Student: The target is an HPt domain-containing protein from Flavobacteriaceae: MKEQAKLDYIDTIAGDDEVFRKKFIGILQSELPLEKAQYENNIVTGAYRAASENVHKIRHKINALGLDQSYEMAVQHESALRENDPSGHIPFMEVLDYMEYYLKTIRV

The starting binder is an antibody Fv: VH: QVQLVQSGAEVKKPGASVKVSCKASGYTFTIYSMHWVRQAPGQGLEWMGRINPKRGSTKYAPRLQDRVTMTRDTSTSTVYMELSSLRSEDTAVYYCARNSKFDNDYWGQGTTVTVSS VL: DVVMTQSPLSLPVTLGQPASISCKSSQSVVVLDLYILLNWFQQRPGQSPRRLIYWASKRDSGVPDRFSGSGSGTDFTLKISRVEAEDVGVYYCMQYWAGRLTFGQGTRLEIK

This is the structural model for those sequences.
Amino acid sequence: MKEQAKLDYIDTIAGDDEVFRKKFIGILQSELPLEKAQYENNIVTGAYRAASENVHKIRHKINALGLDQSYEMAVQHESALRENDPSGHIPFMEVLDYMEYYLKTIRV
Amino acid sequence: QVQLVQSGAEVKKPGASVKVSCKASGYTFTIYSMHWVRQAPGQGLEWMGRINPKRGSTKYAPRLQDRVTMTRDTSTSTVYMELSSLRSEDTAVYYCARNSKFDNDYWGQGTTVTVSS
Amino acid sequence: DVVMTQSPLSLPVTLGQPASISCKSSQSVVVLDLYILLNWFQQRPGQSPRRLIYWASKRDSGVPDRFSGSGSGTDFTLKISRVEAEDVGVYYCMQYWAGRLTFGQGTRLEIK
């Protein structure tokens, strides 16, 4: 997999407003770890409907980082969780770990 | 406590220029954009532009971009808005505002600029 | 550019009664189905504007809970559950896009 996160969309909504851009990225940095933890807990406890709701929220952050393939996988994983099928868990966690890593490389 | 204190009222003739100052205190001046918004008598709010105080980079409303200049002095934590080629329709109260989409919002007290022929 | 349209432009209200102000944008201000770049401001007579609501529905610190914001896409509403005398003033919606702010025309709230 060669998909790389990018800030193109965030830059579009910010324009050349660097203050806004940094604050927006900061929101992603602060919210993602909490949402990831909630998702993991729901998977571990077998609460797959709740886990699907976590995926629903997180997929928008995936999209904000331009991760189009990961977004499509997240949509599929969300649907599978509604049918009590957690088979997409491992690859979804890899996306979340990459997103956290990527966001940490951005100093705000 | 955050404060934005603007320079005093100005009376100008058409064709002149005006420069309004806005001194910031109570926060780190360079980490928030500063916006200028004006309000003609009995009218609504009109965004004029913004300045990034750290870099000095600006974005102006297209309607005003040929006449407005925004600058700052980081040593005095002060931003300036200059409007040239004044017309009677430029009569307004001019506000500076520390805009943050994510934190509290602060506005100066306003500076009345009157342009009379 | 994005055009913000408020209604009504004049809103006489009886003390203690609810008030509702509409704001419509010419294009969606929702980013990635995630964030709503829509704010509400209050300007009391003789004062500078004050932000009440950001992200369409989040109340700024110090704003009474009788103020609430709602909406998504292009249609937004500011509600005051019980109007008080201190609420007299002009209310503006505002949006942010690509480094620009645009305001609605304003809604003048008065006690009748």

Where do they meet?

Tutor: On a mostly helical surface, where the target's Ile13, Phe20, Phe24 and Ile27 form a hydrophobic patch. Around it lie Lys23, His60 and an acidic loop carrying Asp16 and Asp17. Binder residues take H: or L: for the heavy or light chain, numbered sequentially along each; target residues have no prefix. All structures and outcomes here come from a prediction model, with no binding measurements behind them.

Student: What happens with H:R55S and L:Y35F?

Tutor: H:Arg55 in CDR-H2 forms a salt bridge with Glu18, and L:Tyr35 in CDR-L1 rests against Phe24, Ile27 and Leu28. The candidate comes out ahead in the prediction and becomes the parent, the design that further mutations build on. In a shifted pose, H:Ser55 has no stable contact, while L:Phe35 meets Phe20, Phe24 and Ile27. CDR-H3 gains hydrogen bonds to Asp17, which may offset the lost bridge.

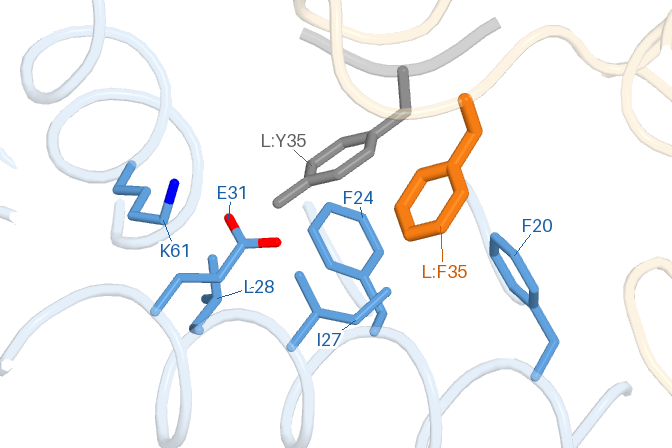
L:Y35F beside Phe20, Phe24, Ile27 and Leu28, with the old side chain gray, the new one orange and target residues blue. Throughout, dashed lines are the polar contacts of just the one model drawn; the text counts only contacts that most of the models share.

Student: And H:I31H with H:S33K, in CDR-H1?

Tutor: H:Ile31 grazes Asp16, Glu18 and Val19; H:Ser33 hydrogen-bonds to Asp16. The pair is predicted to be damaging. Lysine might seem suited to an acidic loop, but no reliable pose emerges, so contacts cannot explain the result.

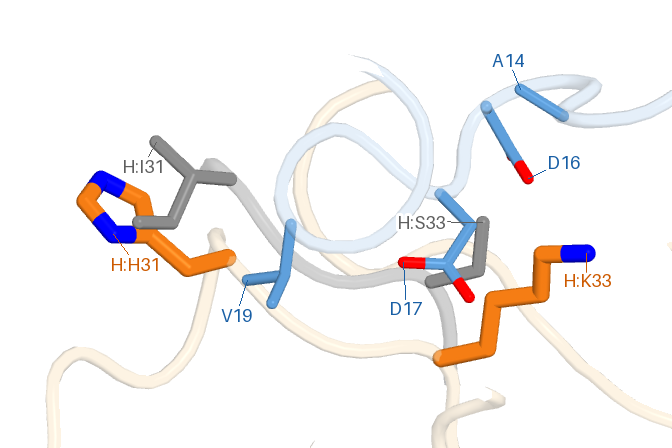
H:S33K and H:I31H near Ala14, Asp16, Asp17 and Val19.

Student: What about L:L32F with L:L37R?

Tutor: In CDR-L1, L:Leu32 touches Tyr9, Asn63 and Ala64, and its backbone hydrogen-bonds to His60. L:Leu37 brushes Ile13 and Phe20. This candidate falls far behind in the prediction and cannot be placed with confidence. A charge beside the hydrophobic patch is one possible cause.

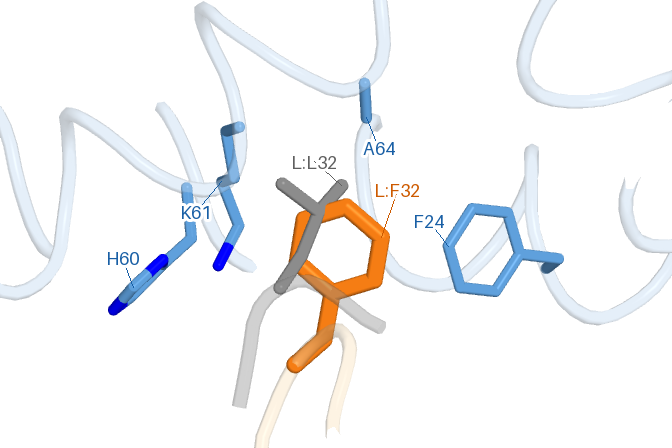
L:L32F near Phe24, His60, Lys61 and Ala64, with the old binder overlaid on the new pose.

Student: How do L:L32D, L:F35T and L:L37V fare?

Tutor: They replace those same leucines and the ring contacting Phe20, Phe24 and Ile27. The set is predicted to be tolerated, without gain, so the parent stays. L:Asp32 now meets Tyr9, L:Thr35 meets His60 and L:Val37 meets Ile13. The binder sits differently, which may be how it accommodates the polar side chains.

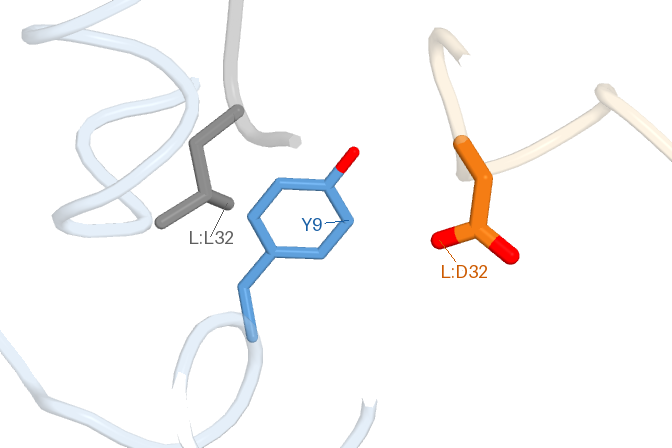
L:L32D near Tyr9, with the old binder overlaid on the new pose.

Student: What do H:I31L and H:K101Q do?

Tutor: H:Ile31 has only glancing contacts. H:Lys101 in CDR-H3 lies against Phe20, hydrogen-bonds to the backbone of Ile13 and Ala14, and bonds to Asp17 through its own backbone. The pair is predicted to be advantageous and is carried forward. H:Gln101 keeps Phe20, and H:Leu31 skims Val19 and Lys23. The pose shifts, trading H:Ser100's hydrogen bond to Asp17 for a salt bridge from H:Arg50, a possible source of the gain.

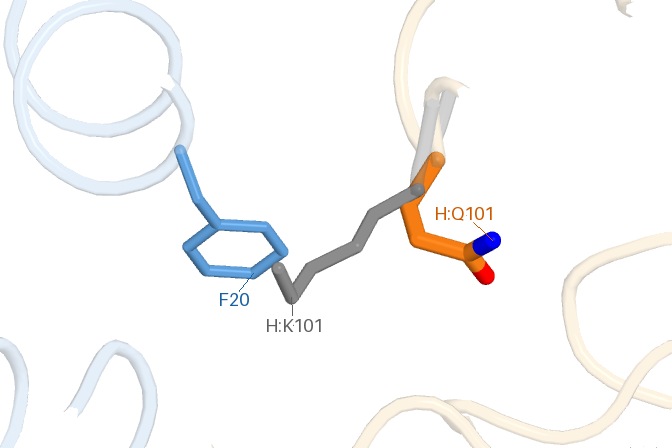
H:K101Q beside Phe20, with the old binder overlaid on the new pose.

Student: And H:S33I, L:L34G and L:F35Y?

Tutor: In this parent, H:Ser33 grazes Asp17 and Val19, L:Leu34 touches Phe24 and His60, and L:Phe35 touches Phe20 and Phe24. The candidate comes out ahead in the prediction and becomes the parent. H:Ile33 rests on Asp17, and the restored L:Tyr35 lies against Ile27 while hydrogen-bonding to Glu31, which phenylalanine cannot do. L:Gly34 has no lasting contact, but its flexibility may help L:Leu32 reach Phe24 and Leu28 as the pose shifts. No single mutation can take the credit.

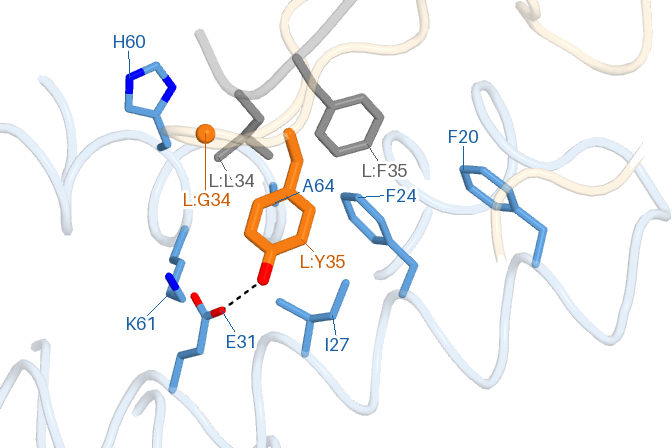
L:F35Y and L:L34G among Phe20, Phe24, Ile27, Glu31 and His60.

Student: What if L:L32F is paired with L:Y96F?

Tutor: L:Leu32 now sits among Phe24, Leu28, His60 and Lys61. L:Tyr96 in CDR-L3 touches Phe20 and hydrogen-bonds to Asp17. In the prediction, this pair comes out behind. L:Phe32 adds Ile27 and Ala64, but L:Phe96 lacks the hydroxyl for Asp17, and H:Asp103 loses its salt bridge to Lys23. Extra packing apparently fails to repay those polar losses.

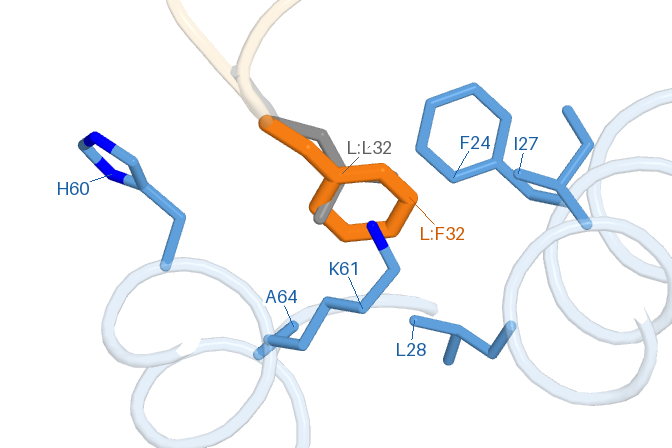
L:L32F among Phe24, Ile27, Leu28, His60, Lys61 and Ala64.

Student: How about H:S57T with L:D33S?

Tutor: H:Ser57 in CDR-H2 hardly reaches Asp16, while L:Asp33 in CDR-L1 lies against Lys57 and His60. The candidate is level with the parent in the prediction and is not kept. Both replacements retain those contacts, suggesting that the aspartate's charge is dispensable.

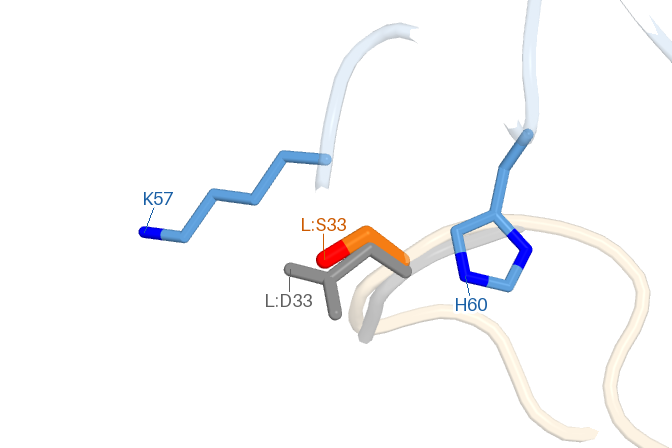
L:D33S beside Lys57 and His60.

Student: And H:I33S with L:D33E?

Tutor: H:Ile33 contacts Asp17, and L:Asp33 contacts Lys57 and His60. Together these mutations are predicted to be damaging. L:Glu33 keeps the same neighbours, but H:Ser33 only brushes the target, and H:Asn52 loses its hydrogen bond to the Asp16 backbone. A looser fit there may outweigh new salt bridges from H:Arg50 and H:Lys59 to the acidic loop.

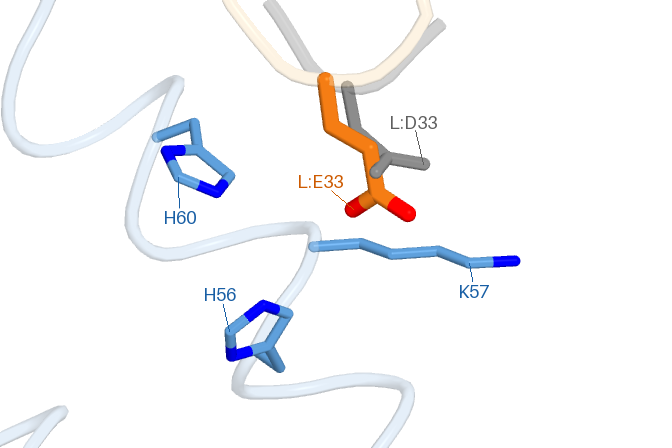
L:D33E beside His56, Lys57 and His60.

Student: What comes of H:L31V, L:D33Y and L:A98D?

Tutor: H:Leu31 skims Val19, L:Asp33 meets Lys57 and His60, and L:Ala98 in CDR-L3 shares a backbone hydrogen bond with Ile13. The trio is predicted to be tolerated, leaving the parent in place. H:Val31 settles on Val19, and L:Asp98 preserves the backbone bond. L:Tyr33 spreads across the hydrophobic patch, but H:Phe102 loses Phe24 and Ile27, so gains and losses may cancel.

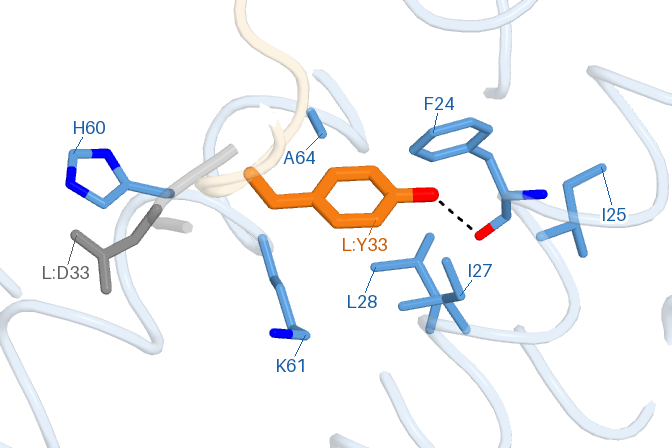
L:D33Y near Phe24, Ile27, Leu28 and His60, with the old binder overlaid on the new pose.

Student: What about L:L32V and L:G99A?

Tutor: L:Leu32 contacts Phe24, Leu28, His60 and Lys61; L:Gly99 in CDR-L3 grazes Ile13 and Ala14. The prediction puts this candidate far behind. L:Val32 reaches only Ile13 and Phe24, and L:Ala99 brushes Ala14 and the acidic loop. Lost packing may contribute, as may repulsion from L:Asp33 moving near Glu31.

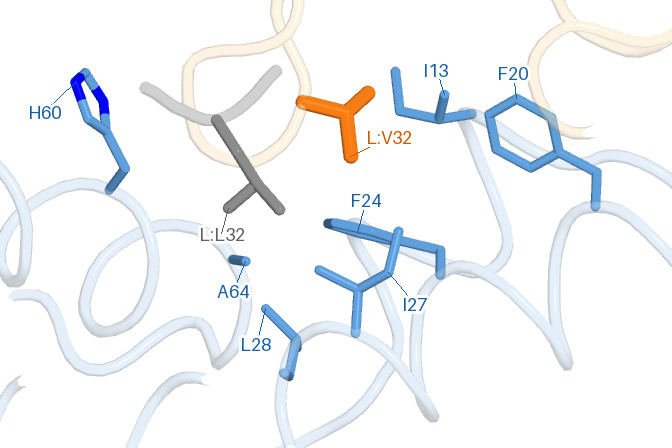
L:L32V with Ile13, Phe24, Leu28 and His60.

Student: And L:V30L, L:D33H and L:Y96V?

Tutor: L:Val30 in CDR-L1 lightly touches Tyr9 and His60, L:Asp33 meets Lys57 and His60, and L:Tyr96 engages Asp17 and Phe20. This set is predicted to be severely damaging. There is no dependable pose to interpret, though valine has neither the ring nor the hydroxyl that L:Tyr96 offers.

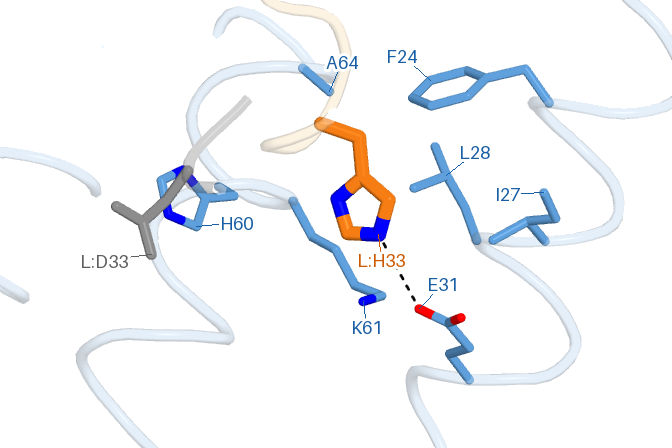
L:D33H near Phe24, Glu31, His60 and Lys61, with the old binder overlaid on the new pose.

Student: How does L:L37F do with L:G99A?

Tutor: L:Leu37 rests on Phe20, and L:Gly99 skims Ile13 and Ala14. The candidate comes out behind in the prediction. L:Phe37 adds Phe24 and L:Ala99 stays peripheral, so the contacts offer no clear reason. Both candidates carrying L:G99A trail, hinting that the loop prefers glycine, but neither isolates it.

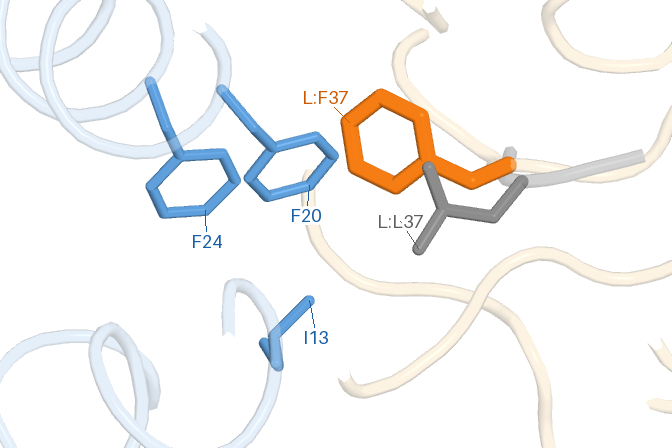
L:L37F beside Ile13, Phe20 and Phe24.

Student: What happens with H:S55R and L:Y35W?

Tutor: H:Ser55 scarcely reaches Asp16, while L:Tyr35 touches Ile27 and bonds to Glu31. The pair is predicted to be strongly damaging. H:Arg55 regains the Glu18 salt bridge, but L:Trp35 lies on Phe20, Phe24 and Ile27 without the Glu31 bond. H:Phe102 loses Phe24, perhaps crowded by the larger ring.

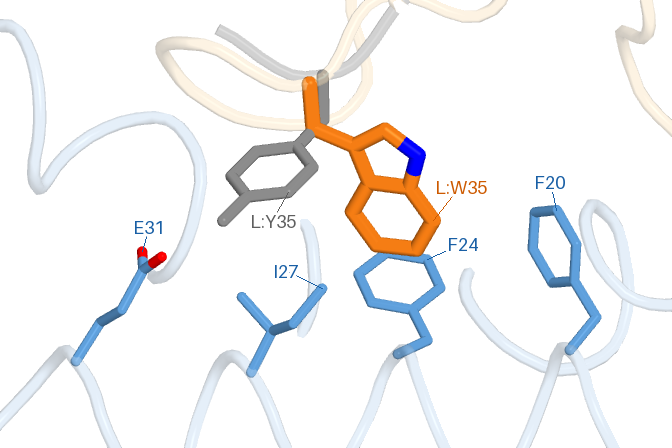
L:Y35W among Phe20, Phe24, Ile27 and Glu31.

Student: And H:I33E, L:L32G and L:L37S?

Tutor: H:Ile33 rests on Asp17, and the leucines cover Phe20, Phe24 and Leu28 between them. This candidate lands far behind in the prediction. The pose shifts, L:Gly32 and L:Ser37 make no stable contacts, and H:Glu33 touches Val19 with its charge close to Asp17. Lost hydrophobic packing and repulsion probably both contribute.

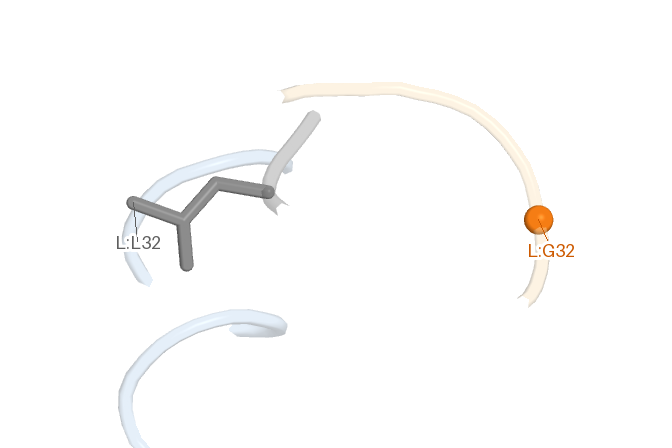
L:L32G, with the old binder overlaid on the new pose and no target residue near enough to draw.

Student: What about H:F102T, L:D33R and L:Y35N?

Tutor: H:Phe102 in CDR-H3 spans Phe20, Lys23, Phe24 and Ile27. L:Asp33 meets Lys57 and His60, and L:Tyr35 meets Ile27 and Glu31. The combination is predicted to be very damaging, and its pose is uncertain. Removing two aromatic rings from the patch is a plausible cause, as is putting arginine near Lys57.

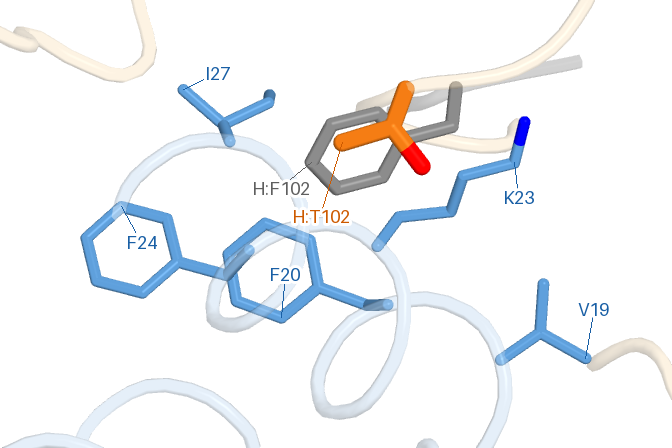
H:F102T with Val19, Phe20, Lys23, Phe24 and Ile27.

Student: How do L:V31L and L:L37M fare?

Tutor: L:Val31 in CDR-L1 sits against Ile13 and Phe24, and L:Leu37 against Phe20. In the prediction they come out far behind. L:Met37 keeps Phe20, but L:Leu31 gives up that position's packing for a backbone hydrogen bond to His60, and L:Asp33 approaches the target's like-charged Glu35. Shape seems to matter here as well as hydrophobicity.

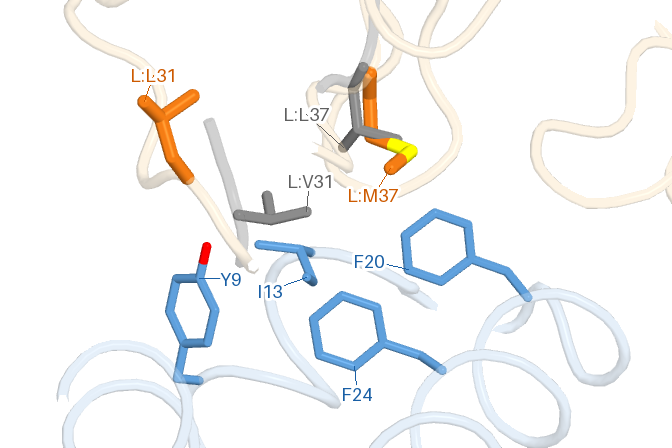
L:V31L and L:L37M near Tyr9, Ile13, Phe20 and Phe24.

Student: And H:S57R with H:D103E?

Tutor: H:Ser57 grazes Asp16, and H:Asp103 in CDR-H3 forms a salt bridge with Lys23. The prediction is essentially unchanged, so the parent stays. H:Arg57 still hardly engages Asp16, and H:Glu103 keeps the bridge, suggesting that either acid serves.

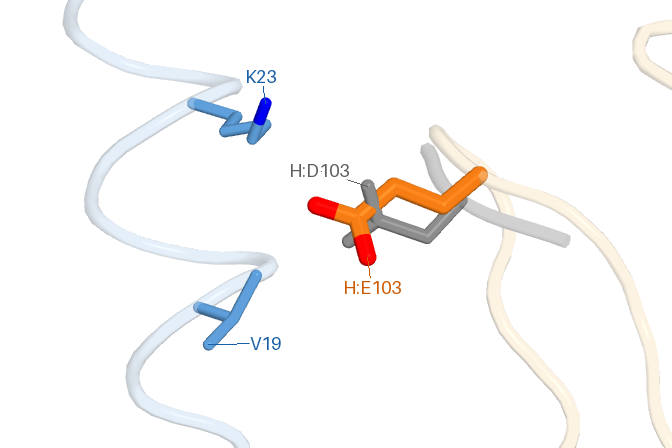
H:D103E beside Val19 and Lys23.

Student: Which design is best overall?

Tutor: The one carrying H:I31L, H:S33I, H:R55S, H:K101Q and L:L34G, with L:Tyr35 restored. It comes out far ahead of the start in the prediction, and its interface is modelled with moderate confidence. Its sequence is: VH: QVQLVQSGAEVKKPGASVKVSCKASGYTFTLYIMHWVRQAPGQGLEWMGRINPKSGSTKYAPRLQDRVTMTRDTSTSTVYMELSSLRSEDTAVYYCARNSQFDNDYWGQGTTVTVSS VL: DVVMTQSPLSLPVTLGQPASISCKSSQSVVVLDGYILLNWFQQRPGQSPRRLIYWASKRDSGVPDRFSGSGSGTDFTLKISRVEAEDVGVYYCMQYWAGRLTFGQGTRLEIK

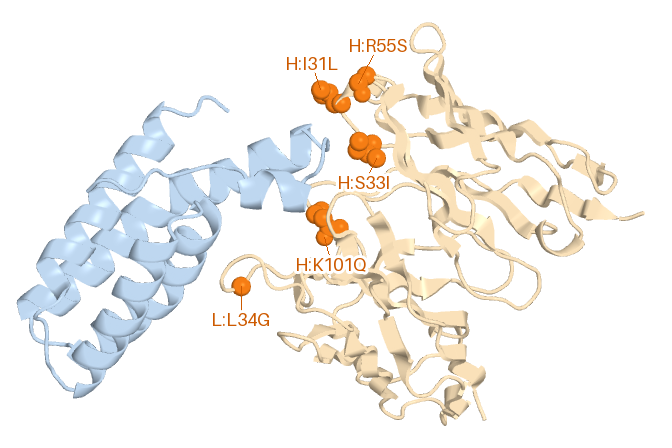
The whole final complex, with the target pale blue, the binder pale orange and side chains that differ from the start as orange spheres.

Student: So what does this target want from a binder?

Tutor: The predictions favor well-fitted hydrophobic side chains over Ile13, Phe20, Phe24, Ile27 and Leu28: the ring of H:Phe102 and the aliphatic L:Val31, L:Leu32 and L:Leu37, with a flexible L:Gly34 nearby. At the rim they favor L:Tyr35 and L:Tyr96, which combine packing with hydrogen bonds to Glu31 and Asp17 respectively. H:Ile33 against Asp17, H:Arg50 and H:Asn52 at Asp16, and an acid at H:103 facing Lys23 support that core, while H:57 and L:33 allow some variety.

They generally disfavor resizing the core side chains, removing the tyrosine hydroxyls or bringing acids near the target's acids, and extra contacts alone promise no gain. Since every candidate combines mutations, these preferences for individual positions remain inferences.